The target is phosphoglycerate kinase from Stenotrophomonas.

Target sequence, possibly a single domain: MGLDMFAGKTRKDVVDNTAVPIMEWRKHPDLHGYMQALYASRSGCKDPMKFNKKPLFLSRQDLEDLRQAVLSGQLPKTEGHFFGESLPEEQHFDLIFIDGACRLIDQGWNVFYDSWW

Starting nanobody, numbered sequentially along its chain: QVQLQESGGGLVMTGGSLRLSCAVSGRTSNIHFMAWFRQAPGKEREFVSGMSLLRDRTYSADSVKDRFTISRDKTKNTVYLQMNSLKPEDTAVYYCAASLFYDDDRAELEGAYDYWGQGTQVTVSS

Here is the predicted structure of the unmutated complex.
């Protein structure tokens, strides 16, 4: 119940049952809001409800941009009835994700973010 | 944020058994992989056994895979290493390690782990 967030890796351009989970977050809405804004900018879709259960592939540049947002405290303050609240220690977890995801991309993997809410 | 504390080490005879425990505290919901490493005097730390908490899969070094079993108790936030048929070459300080990021290609590398315990001594006498 609530915001479930995860990331995975795949060799494919789509997410299917061969994708490998690499990280999870529970109730980190400010990260989710960042991902939703990124998805909206690419799809042109203004409705945040259409991001639910939609994988968002992340390029190496996307991850470097996210790193800068995390380090500068610029993740958007994001609220939702079931989303909870981001905590200060989430920055450490975000940086671990970014470092690992960049490494995977350098090795030829595709990395994606997905959520259930 | 995450703390790991090993216990269960000690002196045991060749052929004996020991069960190590790793108590996990702090922000445990974000841990996705746990492992045991060991370091014998004068040697580099080496992977022993690990467990994906995301996929419920276990991995062991070839030298121990038929003798050591990693497991966990979700209700106690505790990971175990059951060590059977112990040999003098198993003598080492055993460390529990945890990672927030699961990478199966790096599971045996100590650099893949974000948190470490202080270690517990296991001594196997002949």
């Amino acid at each position: 119940m609530g915001l479930d967030m995860f990331a995975g890796k795949t060799r494919k351009d789509v997410v299917d049952n061969t994708a490998v989970p690499i990280m999870e977050w529970r109730k980190h809405p400010d990260l989710h809001g960042y991902m939703q804004a990124l998805y909206a900018s690419r799809s042109g879709c203004k409705d945040p409800m259409k991001f639910n259960k939609k994988p968002l592939f992340l390029s190496r540049q996307d991850l470097e941009d996210l790193r800068q947002a995390v380090l500068s405290g610029q993740l958007p303050k994001t609220e939702g009835h079931f989303f909870g609240e981001s905590l200060p220690e989430e920055q450490h977890f975000d940086l671990i994700f970014i470092d690992g995801a960049c490494r995977l991309i350098d090795q030829g993997w595709n990395v994606f973010y997905d959520s259930w809410w | 944020q995450v703390q790991l504390q090993e216990s269960g080490g000690g002196l045991v005879m060749t052929g004996g058994s020991l069960r190590l425990s790793c108590a996990v505290s702090g922000r445990t919901s974000n841990i996705h992989f746990m492992a045991w490493f060991r370091q014998a005097p004068g040697k580099e730390r080496e992977f022993v056994s690990g467990m994906s908490l995301l996929r419920d899969r276990t991995y062991s070094a070839d030298s121990v895979k038929d003798r050591f079993t990693i497991s966990r108790d979700k209700t106690k936030n505790t990971v175990y290493l059951q060590m059977n048929s112990l040999k003098p070459e198993d003598t080492a300080v055993y460390y529990c390690a945890a990672s927030l990021f699961y990478d199966d290609d790096r599971a045996e590398l100590e650099g893949a782990y974000d948190y470490w315990g202080q270690g517990t001594q296991v001594t196997v006498s002949s």

All structures and outcomes here are computed rather than measured, so read every effect on binding as a prediction.

What happens when the binder takes Arg55Trp, Phe101Tyr and Tyr115His together? Phe101, in CDR3, nestles against the target's Ile22, Met23, Phe97, Gly100 and Leu104, while Arg55 and Tyr115 only graze the surface. The modelled interface deteriorates sharply, and the starting design remains the incumbent. No reliable binding pose emerges. Tyrosine's hydroxyl may suit that greasy patch poorly, though the other edits could share the blame.

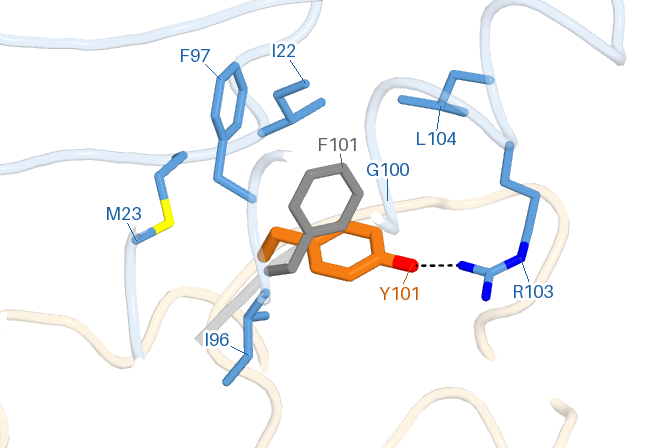
Phe101Tyr, with the old side chain in gray, the new one in orange, and target residues including Ile22, Phe97 and Leu104 in blue. In every panel, a dashed line is a polar contact in that particular model; the text follows the consensus of the predictions, so the two can differ.

How does Phe101Tyr fare alongside Arg27Tyr instead? Arg27, in CDR1, forms salt bridges with target Glu89 and Glu90 and leans on Phe93. This variant comes out far behind in the prediction, with no trustworthy placement. Suspicion of Tyr101 grows, but removing a positive charge beside the target's glutamates could also be costly.

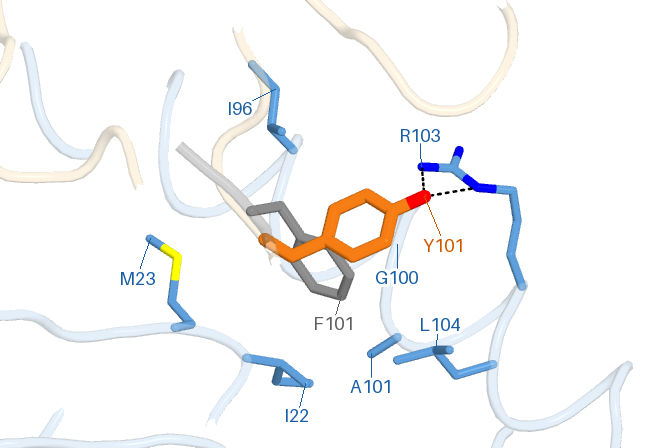
Phe101Tyr among target residues including Ile22, Met23, Gly100 and Leu104.

What does His32Gln do alone? His32, in CDR1, rests against target Met23 and Glu24 and hydrogen-bonds to the Glu24 backbone. The modelled interface improves, making this the incumbent. Gln32 keeps the hydrogen bond and the Met23 contact but stops packing against Glu24, while binder Asp114 eases away from target Ile96. A flexible amide may serve this strand better than a rigid ring.

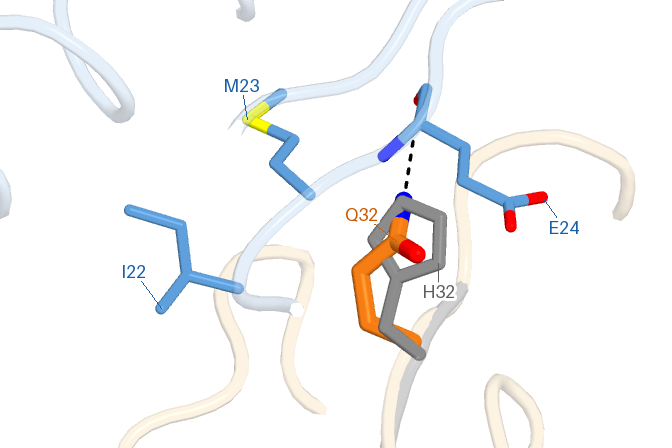
His32Gln beside target Ile22, Met23 and Glu24.

What about Arg27Gly, Phe101Glu and Asp103Gly? In the incumbent, Arg27 pairs with the target's glutamates, Phe101 covers the hydrophobic patch, and Asp103 forms a salt bridge with target Lys9. The prediction puts this variant far behind and cannot place it reliably. Pushing a charge into nonpolar surroundings while deleting salt bridges is a plausible cause.

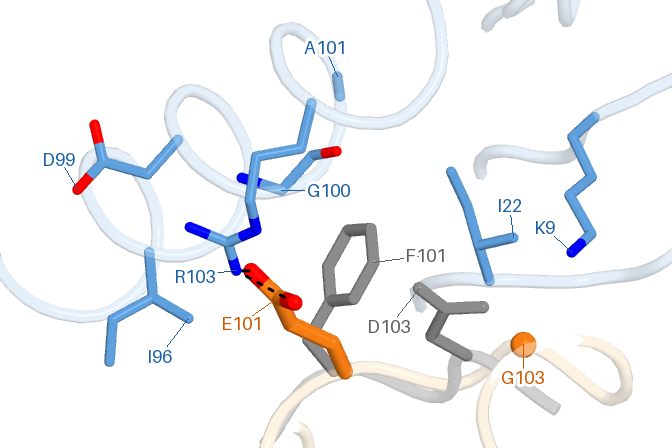
Phe101Glu and Asp103Gly with target residues including Lys9, Ile22 and Arg103.

Do Thr28Val and Arg55Asn make a difference? Thr28, in CDR1, has no lasting contact with the target, and Arg55, in CDR2, lies against target Pro21. The pair comes out ahead in the prediction and is carried forward. Val28 stays off the interface, Asn55 still meets Pro21, and binder Leu54 gains contact with target Met23. A shorter, neutral neighbor may let Leu54 settle, although neither edit is tested alone.

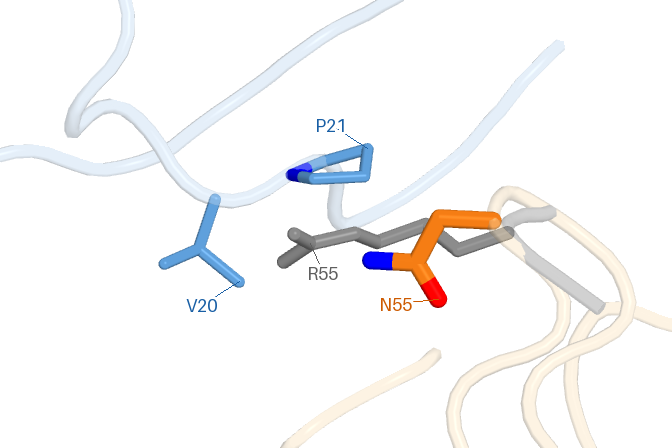
Arg55Asn next to target Val20 and Pro21.

Where do Ser29Gly and Leu100Phe lead? Ser29 brushes target Arg26, and Leu100, in CDR3, sits on the target's helical Phe93 and Ile96. The prediction is about level, so the incumbent stays. Phe100 meets the same partners, and Gly29 has none. Elsewhere, binder Tyr102 picks up target Val20 while binder Leu54 loses target Met23. The helix surface seems to accept either hydrophobic side chain.

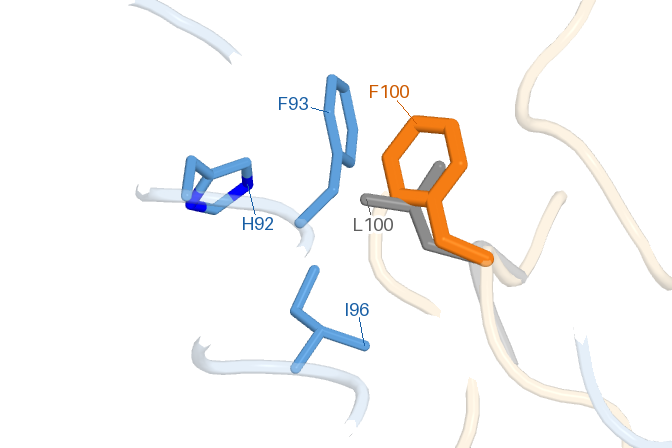
Leu100Phe with target His92, Phe93 and Ile96.

What comes of Phe101Trp with Asp104Trp? Phe101 touches target Ile22, Phe97, Gly100 and Leu104, and Asp104 makes a salt bridge with target Lys9. The modelled interface deteriorates badly, leaving no dependable pose. The larger ring may not fit at 101, the lost charge pair may matter, or both.

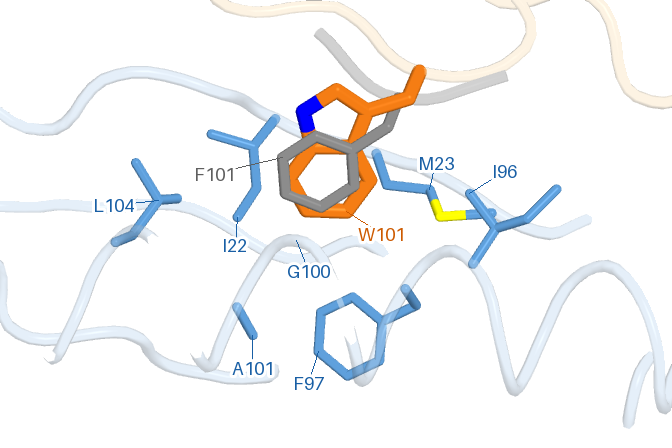
Phe101Trp amid target residues including Ile22, Phe97, Gly100 and Leu104.

What if Gln32His and Asn55Arg restore the starting residues? Gln32 engages target Met23 and the Glu24 backbone, while Asn55 contacts target Pro21. The variant comes out behind in the prediction. His32 again packs against Glu24 and Arg55 keeps Pro21, while binder Tyr102 gains target Val20 and binder Leu54 loses Met23. Because Val28 is still present, it apparently cannot account for the earlier gains by itself.

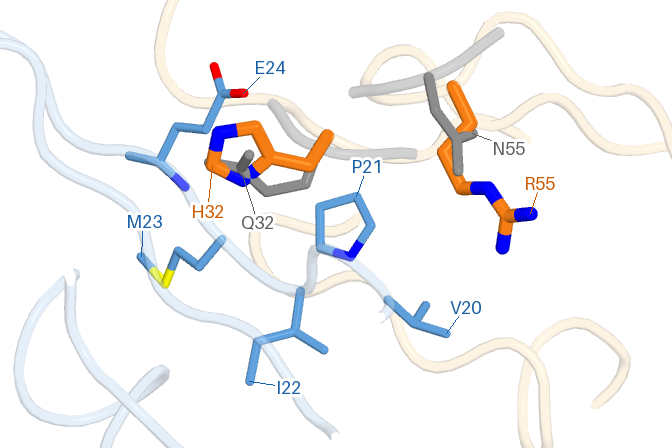
Gln32His and Asn55Arg along the target stretch from Val20 to Glu24.

How do Asp105Glu and Asp114Asn, both in CDR3, compare with the incumbent? Asp105 skims target Lys9, Gln107 and Trp109, and Asp114 just reaches target Ile96. The modelled interface improves, and both edits are kept. Glu105 grazes Gln107 and Trp109, and Asn114 grazes Ile96. Such faint contacts do not explain the gain.

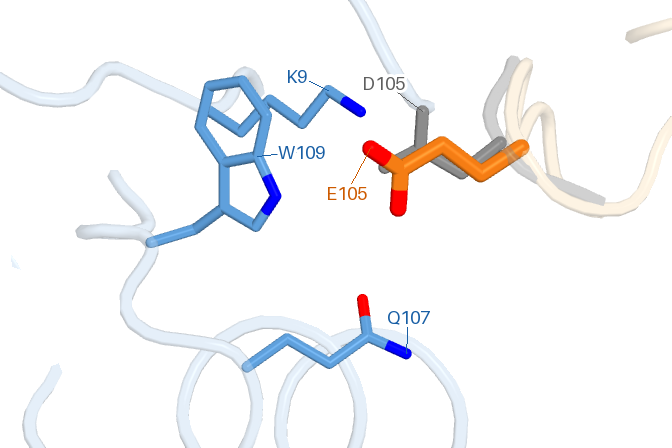
Asp105Glu near target Lys9, Gln107 and Trp109.

What follows from Asn55Phe and Tyr102Ile? Asn55 touches target Pro21, while Tyr102 lies against target Ile22 and shares a backbone-to-backbone hydrogen bond with it. In the prediction, the variant falls far behind and finds no convincing pose. That bond needs no particular side chain, but branched isoleucine might disturb the packing around it, and Phe55 might crowd Pro21.

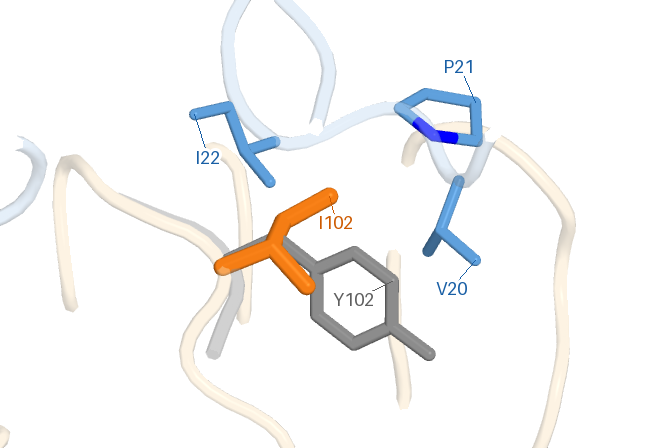
Tyr102Ile alongside target Val20, Pro21 and Ile22.

And Asn55His with Asp103Phe? Asn55 sits on target Pro21, and Asp103 now pairs with target Arg103. The modelled interface deteriorates steeply, with the binder's position left uncertain. Trading a salt bridge for a bulky nonpolar ring is a likely cost, though His55 may contribute.

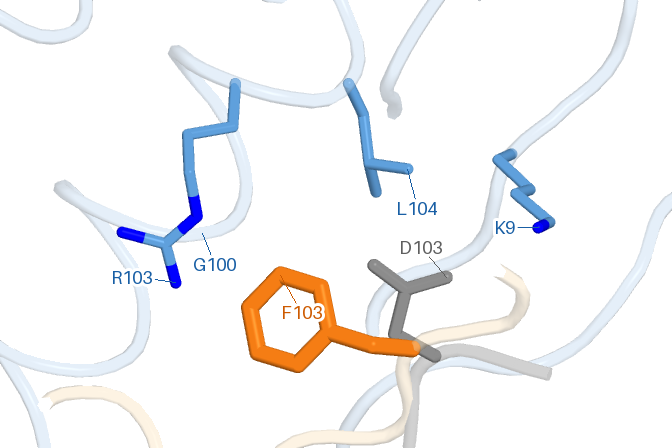
Asp103Phe with target Lys9, Gly100, Arg103 and Leu104.

What is the effect of Asn55Gly by itself? Asn55's partner is again target Pro21. This variant comes out behind in the prediction. Gly55 makes no steady contact, although binder Arg27 gains packing against target Phe93. The side chain at 55 probably helps by touching Pro21 or by keeping CDR2 less floppy than glycine would.

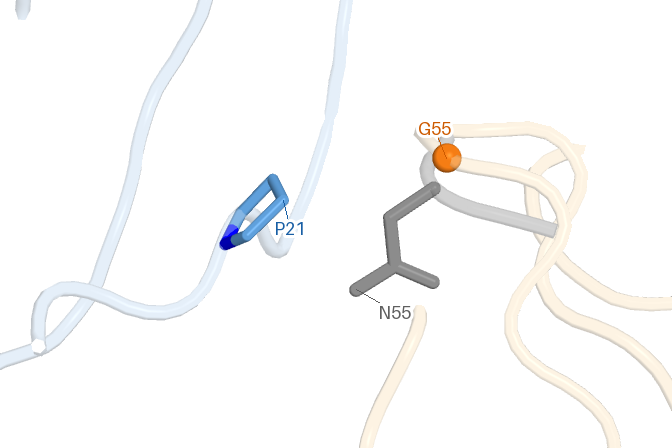
Asn55Gly beside target Pro21.

How do Arg27Lys, Asn30Phe and Arg106Tyr play out? Arg27 bridges to target Glu89 and Glu90, Asn30 touches target Phe93, and Arg106 presses against target Arg103 despite their like charges. The modelled interface deteriorates greatly. Lys27 pairs only with Glu89, Phe30 contacts Glu90 and Phe93, and Tyr106 still lies against Arg103. Giving Glu90 a nonpolar neighbor in place of a charged partner may outweigh any relief from repulsion.

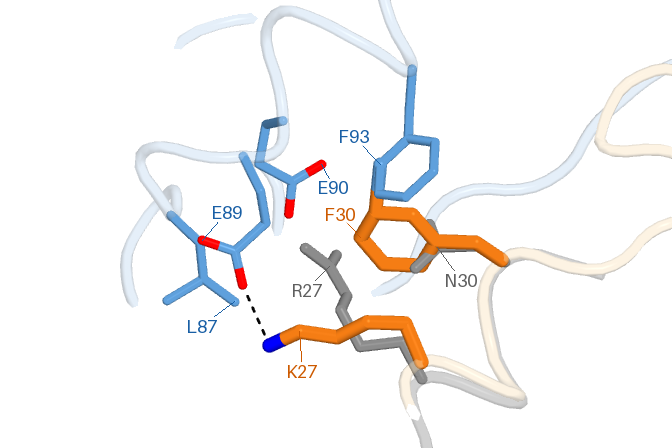
Arg27Lys and Asn30Phe with target Leu87, Glu89, Glu90 and Phe93.

What do Ser99Ala, Glu105Asp and Ala107Val change in CDR3? Ser99 and Ala107 have no persistent target partners, and Glu105 lightly touches target Gln107 and Trp109. The variant comes out ahead in the prediction and becomes the incumbent. Ala99 and Val107 remain without partners, while the restored Asp105 skims target Lys9 and Trp109. The contacts offer no explanation, though an effect on loop shape is possible.

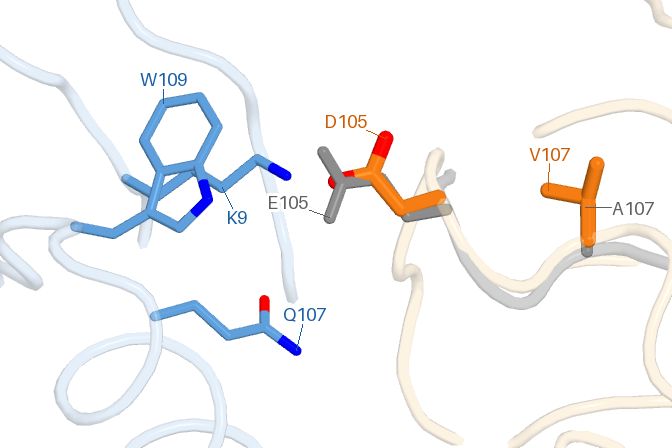
Glu105Asp and Ala107Val with target Lys9, Gln107 and Trp109.

What happens with Phe101Trp and Asp103Asn? Phe101 occupies the hydrophobic patch, and Asp103 forms its salt bridge with target Arg103. The prediction leaves this variant far behind the incumbent, without a credible pose. Both variants carrying Trp101 fare this way, suggesting limited room, but each also removes an acidic residue from a salt bridge.

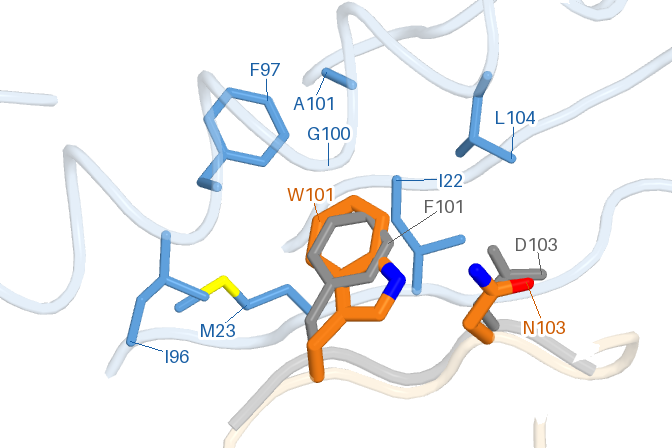
Phe101Trp and Asp103Asn with target residues including Ile22, Phe97 and Leu104.

The best design overall carries Thr28Val, His32Gln, Arg55Asn, Ser99Ala, Ala107Val and Asp114Asn. It comes out far ahead of the start in the prediction, with a confidently modelled interface.

Final sequence: QVQLQESGGGLVMTGGSLRLSCAVSGRVSNIQFMAWFRQAPGKEREFVSGMSLLNDRTYSADSVKDRFTISRDKTKNTVYLQMNSLKPEDTAVYYCAAALFYDDDRVELEGAYNYWGQGTQVTVSS

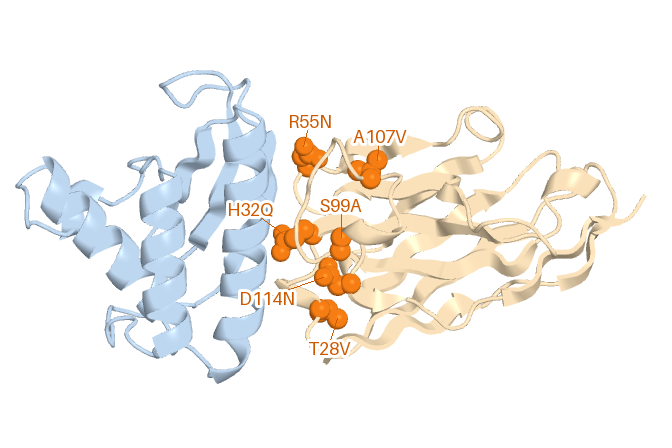
The final complex, with the target in pale blue, the binder in pale orange, and side chains that differ from the start as orange spheres.

Against this target, the predictions favor a hydrophobic center in CDR3. Binder Phe101 meets target Ile22, Phe97, Gly100 and Leu104, binder Tyr102 bonds backbone to backbone with target Ile22, and leucine or phenylalanine at binder position 100 covers target Phe93 and Ile96. Complementary charges surround that center, with binder Arg27, Asp103 and Asp104 facing target Glu90, Arg103 and Lys9, respectively. Along the target strand from Pro21 to Glu24, the favored binder keeps hydrophobic Leu54 and uses neutral amides, Gln32 and Asn55.

The predictions disfavor glycine at binder position 55, along with variants that replace Phe101 or Tyr102 or disturb the salt bridges. Apart from the glycine, those warnings come from combined edits, so each residue's share is an inference. All the predicted gains come from adjusting the edges while leaving the hydrophobic center and its flanking charge pairs in place.